# Substitutions in a minibinder against a HigA family antidote protein

A methionine on one of the target's helices sat amid the site studied here, with hydrophobic neighbors close by and charged residues farther out. The target was an addiction module antidote protein of the HigA family from Brevundimonas, and the binder was a helical miniprotein of 92 residues. All structures were predicted, and every verdict on binding was calculated from those predicted interfaces rather than measured.

Target sequence, possibly one domain of the protein: MKRVVYPDRIQYRWTETDQVAKLAFPAHPGEIIRDEVLPAFGLSIVEVADALNVARPGFNNMLNGKRALTHEMALKIEAAFGVSAEMLTVAQNEYDLARARSRAREITAGIRKRAPFAA

Starting binder: MREEFKEVVDELYEDVDDVPVSEVIKLFKAIKEFGEFAMENDGKFSPSQKINLKLLFRSAEYKFEKELEKGKPSSGLKSIFKKVLKELLKLL

In the starting model, binder helix 3 lay across that methionine, target M87, and nearby target I32 and V83. Helices 1 and 2 met the target's N-terminal loop, while helix 4 also reached target M87. Each mutant was made from the running best, initially the starting design, and compared with it. All substituted positions belong to the binder.

## E to Q at position 33, E to F at position 87

Binder E33, in helix 2, formed a salt bridge with target R13, while E87, in helix 4, had no steady partner. The calculation rated the mutant about level with the running best, and it was not kept.

Q33 rested against target W14, and F87 reached target E86 and M87. The added packing may have offset the lost salt bridge, or neither may have mattered much.

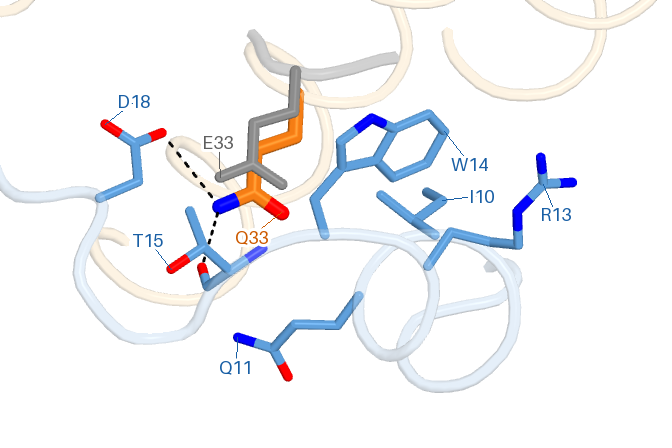
E to Q at position 33, with the old side chain gray, the new one orange, and target residues including R13 and W14 blue. Throughout, dashed lines are the polar contacts of just the one model drawn; only those that persist from model to model count as bonds in the text.

## E to A at position 4, L to F at position 55

E4, in helix 1, only grazed target R9, whereas L55, in helix 3, lay against target I32 and M87. This mutant was disfavored by the calculation.

A4 had no lasting contact. F55 spread farther, adding target P29, V83, L88 and A91, but binder E33 lost its salt bridge. Touching more residues did not ensure a better fit, perhaps because the rigid ring shifted the binder.

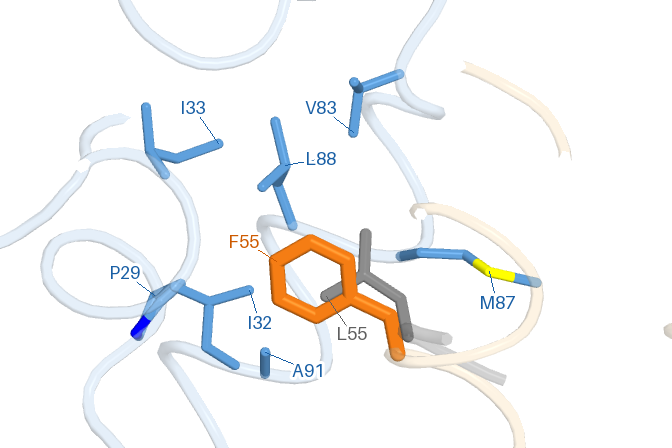
L to F at position 55, among target P29, I32, V83, M87, L88 and A91.

## V to T at position 8, S to A at position 48

V8, in helix 1, touched target Y6 and P7, and S48, in helix 3, sat against target G82. The model found little difference, so the starting design stayed.

T8 met target R9 instead, A48 remained against target G82, and binder E33 lost its salt bridge. Both substitutions roughly preserved size, which may explain the tolerance.

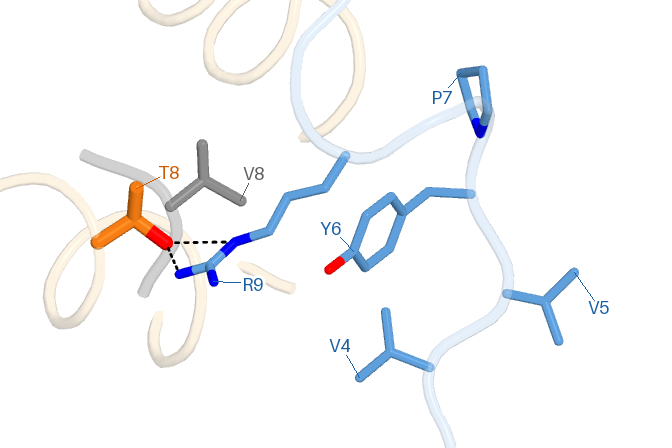
V to T at position 8, near target Y6, P7 and R9.

## S to R at position 22, L to I at position 55

S22, in helix 2, had no regular target contact, and L55 touched target I32 and M87. By the model, the mutant was less likely to bind.

R22 found no partner, and I55 kept the leucine's neighbors. However, binder N52 drew away from target V83, and the E33 salt bridge disappeared. Isoleucine branches next to the backbone and may have fitted this patch less comfortably.

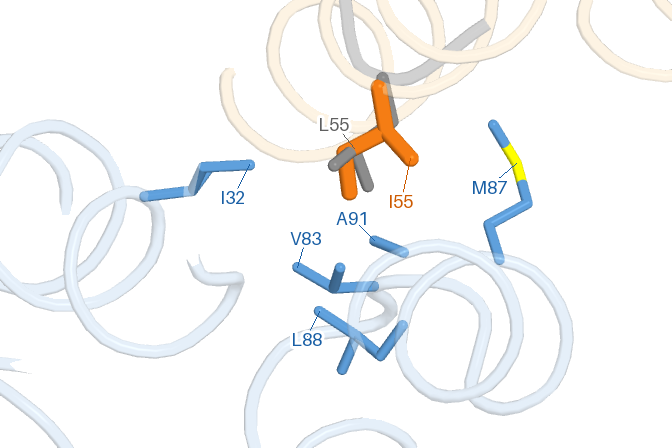
L to I at position 55, facing target I32, V83 and M87.

## F to I at position 37, I to Y at position 51, R to T at position 58

F37, in helix 2, lacked a steady contact. In helix 3, I51 nestled against target E36, V37 and V83. R58 touched target I32 and A91, hydrogen-bonded to the backbone of target A27, and formed a salt bridge with target E94. The calculation strongly disfavored this combination.

The binder could no longer be placed with confidence. Crowding by tyrosine or loss of arginine's long reach could have been responsible, but the substitutions could not be judged separately.

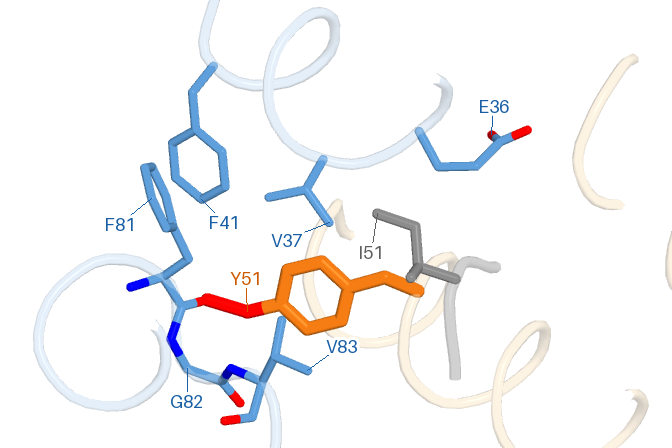
I to Y at position 51, with target E36, V37, F41 and V83.

## L to H at position 27, L to F at position 91

L27, in helix 2, brushed target Y6, and L91, in helix 4, leaned on target M87. The mutant was favored by the calculation and became the running best, carrying both substitutions forward.

H27 lay against target Y6 and hydrogen-bonded to it, while F91 covered target S84 as well as M87. Elsewhere, the binder gained contacts with target M1 and V20. A polar ring plausibly suited the tyrosine, and aromatic rings often pack well against methionine, so either substitution could have helped.

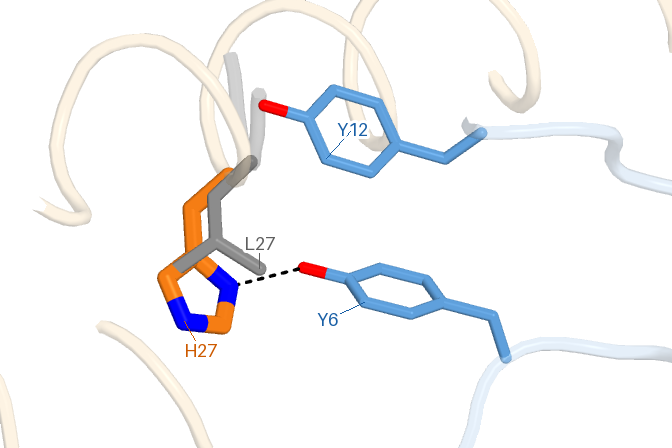
L to H at position 27, beside target Y6 and Y12.

## L to I at position 55, K to L at position 63

L55 still contacted target I32 and M87, while K63, farther along helix 3, scarcely reached target E94. The model judged this mutant less likely to bind than the running best.

Both new residues kept those same contacts, which therefore explained little. Binder F64 lost target V20, and binder A30 gained target W14. Isoleucine at position 55 had now accompanied a decline alongside different substitutions, strengthening the suspicion that its shape was unsuitable.

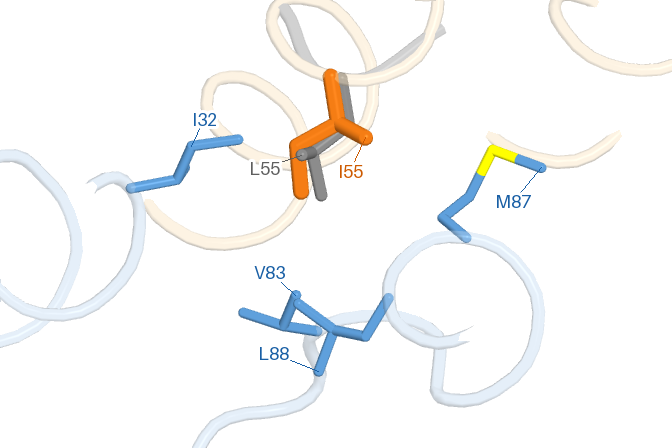
L to I at position 55, near target I32, V83, M87 and L88.

## K to E at position 26, I to S at position 51

K26, in helix 2, lay along target Y12 and W14 and hydrogen-bonded to the latter's backbone. I51 touched target E36, V37 and V83. The calculation disfavored the pair.

E26 retained only the packing against target W14, and S51 hardly reached the target valines. Serine was probably too small and polar for that surface, although the hydrogen bond lost at position 26 may also have counted.

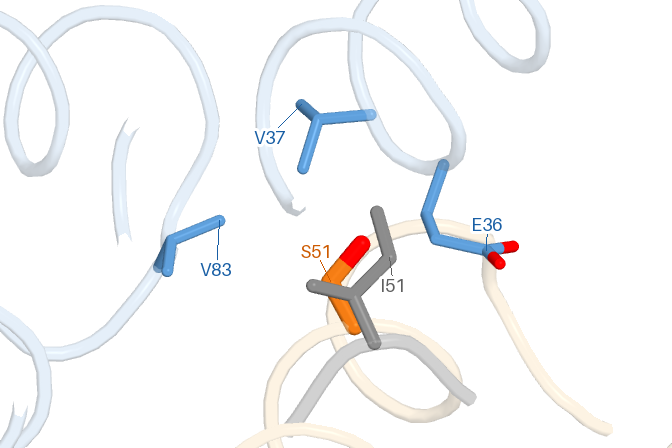
I to S at position 51, opposite target E36, V37 and V83.

## S to A at position 48, K to R at position 66

S48 abutted target G82, and K66, also in helix 3, had no consistent partner. This mutant was more likely to bind, by the model, and replaced the running best.

A48 stayed against target G82, while R66 lay against target R101 despite their like charges. Arginines can stack their flat ends, and alanine suits a helix. Since A48 had earlier brought no gain alongside T8, R66 may have contributed, but neither was tested alone.

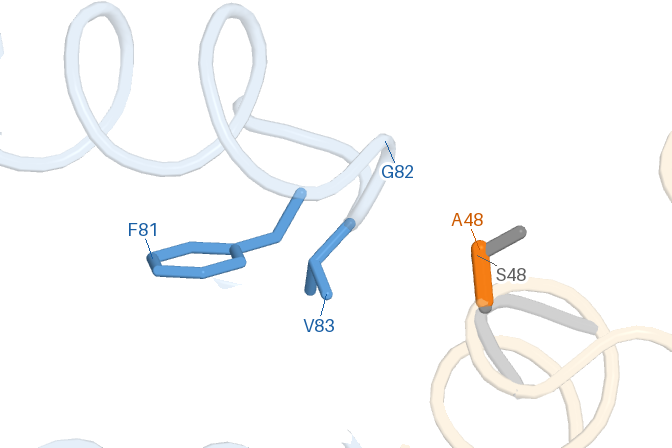
S to A at position 48, beside target F81, G82 and V83.

## L to M at position 55, E to N at position 65, E to F at position 87

L55 met target I32 and M87. E65, in helix 3, touched target L23 and hydrogen-bonded to its backbone, while binder E87 remained unengaged. The calculation favored the mutant, and all three substitutions entered the running best.

M55 kept the leucine's partners and added target V83 and L88. N65 hydrogen-bonded to the backbone of target A21, and binder F87 covered target E86 and M87. Flexible, unbranched methionine may have settled into the patch better than phenylalanine or isoleucine, though its share of the gain was not isolated.

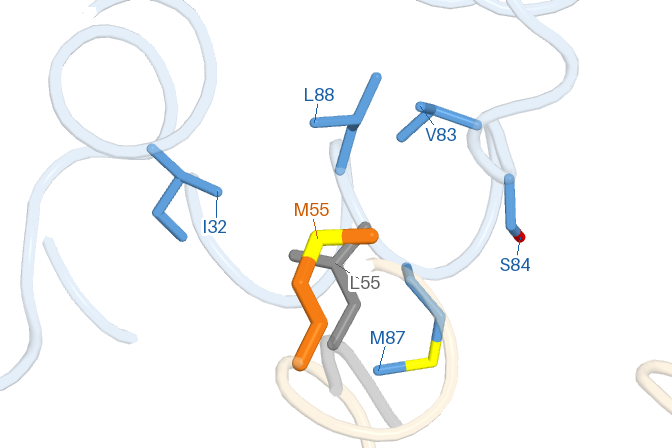
L to M at position 55, among target I32, V83, M87 and L88.

## E to Y at position 4, N to S at position 65, F to Y at position 87

E4 now formed a salt bridge with target R9, N65 bonded to the backbone of target A21, and F87 touched target E86 and M87. The calculation showed no clear preference, leaving the running best unchanged.

Y4 met target P7 and hydrogen-bonded to the backbone of target V5. S65 merely skimmed target K22, and Y87 retained target M87 alone. Gains and losses may have balanced.

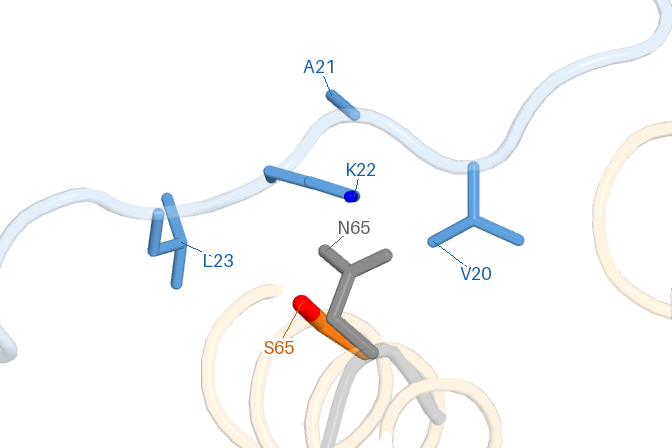
N to S at position 65, near target V20, A21, K22 and L23.

## E to S at position 33, A to E at position 48, F to I at position 91

E33 engaged target R13 through packing, a salt bridge and a backbone hydrogen bond. A48 adjoined target G82, and F91 covered target S84 and M87. By the model, this mutant was far less likely to bind.

S33 only grazed target I10 and Y12, E48 still touched target G82, and I91 had no steady contact. The losses at positions 33 and 91 offered likely reasons, as did a larger, charged side chain close to the target backbone.

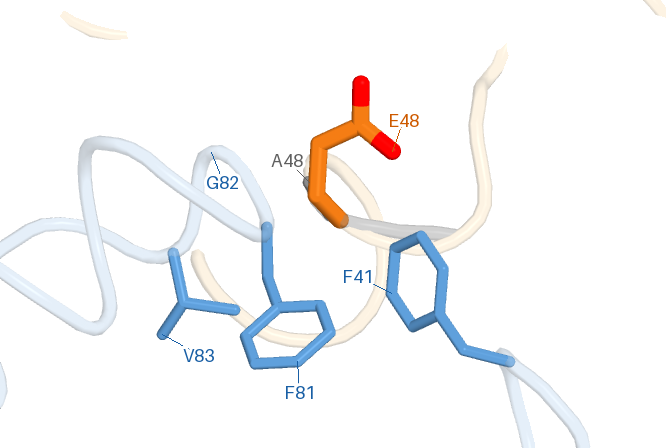
A to E at position 48, with target F41, F81, G82 and V83.

## K to N at position 29, R to E at position 66

K29, in helix 2, hydrogen-bonded to the backbone of target Q19, and R66 lay against target R101. Predicted binding was about the same, and neither substitution was retained.

N29 preserved the hydrogen bond and added target T17, while E66 formed a salt bridge with target R101. Opposite charges brought no evident advantage, possibly because water screened this part of the interface.

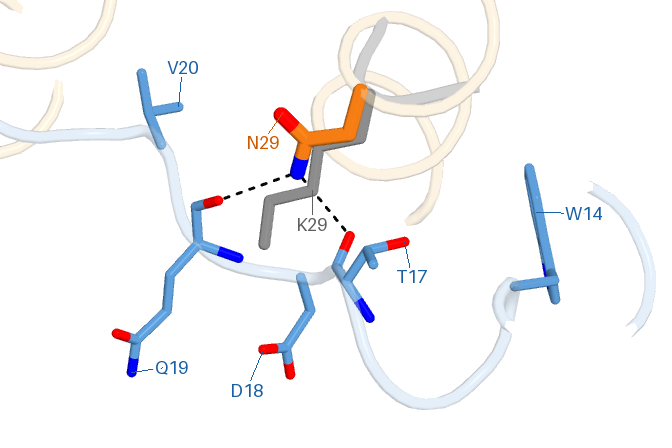
K to N at position 29, near target T17, D18 and Q19.

## P to T at position 20, N to W at position 52

P20, in a binder loop, made faint contact with target M1. N52, in helix 3, hydrogen-bonded to the backbone of target G82 and S84 and rested against target V83 and S84. The mutant was heavily disfavored by the calculation.

No reliable arrangement of the complex emerged. Tryptophan was probably too bulky and unable to reproduce asparagine's hydrogen bonds, although losing proline might also have altered the binder's loop.

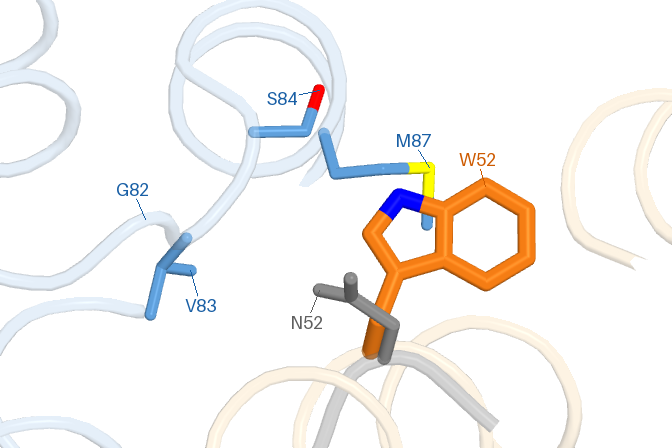
N to W at position 52, with target G82, V83, S84 and M87.

## S to F at position 59, F to S at position 91

S59, in helix 3, hydrogen-bonded to target E94, and F91 lay over target S84 and M87. The model rated this mutant much less likely to bind.

F59 exchanged the hydrogen bond for contacts with target I32, M87 and A91. S91 had no steady partner, and binder F87 lost target E86. Both mutants that replaced F91 had fallen sharply, suggesting that its ring mattered, though each carried other substitutions.

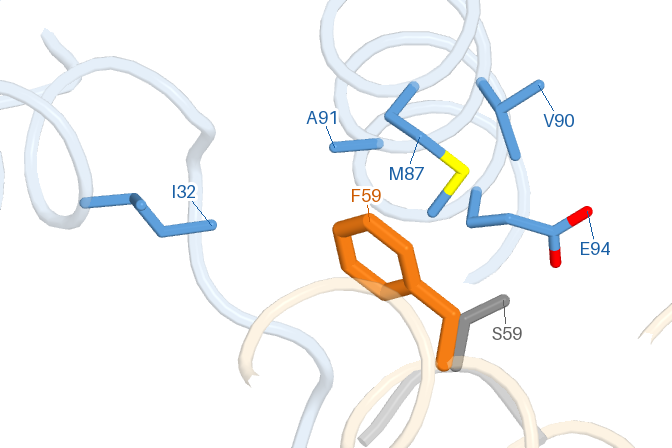
S to F at position 59, facing target I32, M87, A91 and E94.

## E to L at position 33, L to F at position 56

E33 held target R13 by both side chain and backbone, and L56, in helix 3, touched target M87. The calculation disfavored this mutant.

L33 met target I10 instead, and F56 stayed on target M87. Binder K63 lost a salt bridge with target E94, while binder A30 and F87 lost target W14 and E86, respectively. Leucine could not replace glutamate's polar interactions, and the larger ring may have displaced its neighbors.

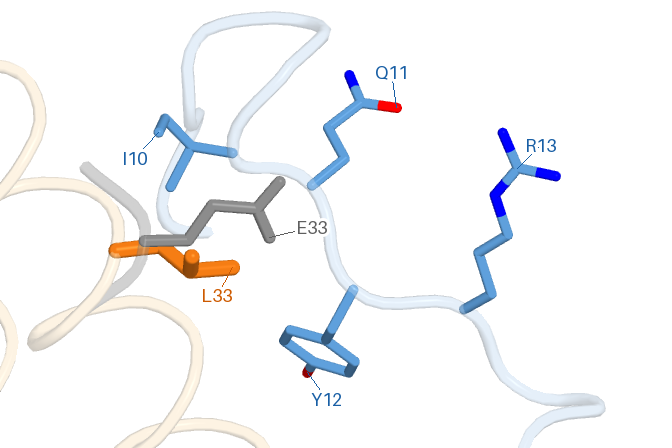
E to L at position 33, beside target I10, Q11, Y12 and R13.

## The resulting design

The best design overall carried H27, A48, M55, N65, R66, F87 and F91. The calculation strongly favored it over the start, and its interface was predicted with confidence.

Final binder: MREEFKEVVDELYEDVDDVPVSEVIKHFKAIKEFGEFAMENDGKFSPAQKINLKMLFRSAEYKFNRELEKGKPSSGLKSIFKKVLKFLLKFL

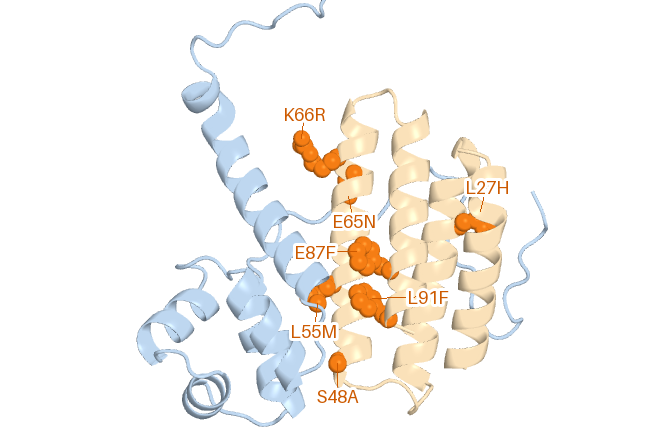
The final complex, with the target pale blue, the binder pale orange, and side chains that differ from the start as orange spheres.

## What the predictions favored against this target

Because substitutions always came in groups, these preferences remain inferences. Binder helix 3 carried the core of the interface. The predictions favored a small residue at position 48, hydrophobic isoleucine at 51, asparagine at 52 for hydrogen bonds to the target backbone, and flexible methionine at 55. Leucine at 56 met target M87, and serine at 59 supplied a small polar partner for target E94.

Around that core, the favored designs placed aromatic rings at binder positions 87 and 91 against target M87. They held the target's N-terminal loop with histidine at 27 and glutamate at 33, facing target Y6 and R13. Positions 4, 8, 29, 65 and 66 tolerated some variety.

The predictions argued against bulk at positions 51, 52, 56 and 59, serine at 51, glutamate at 26 or 48, and isoleucine or phenylalanine at 55. They also argued against shortening the arginine at 58 or giving up the aromatic ring at 91.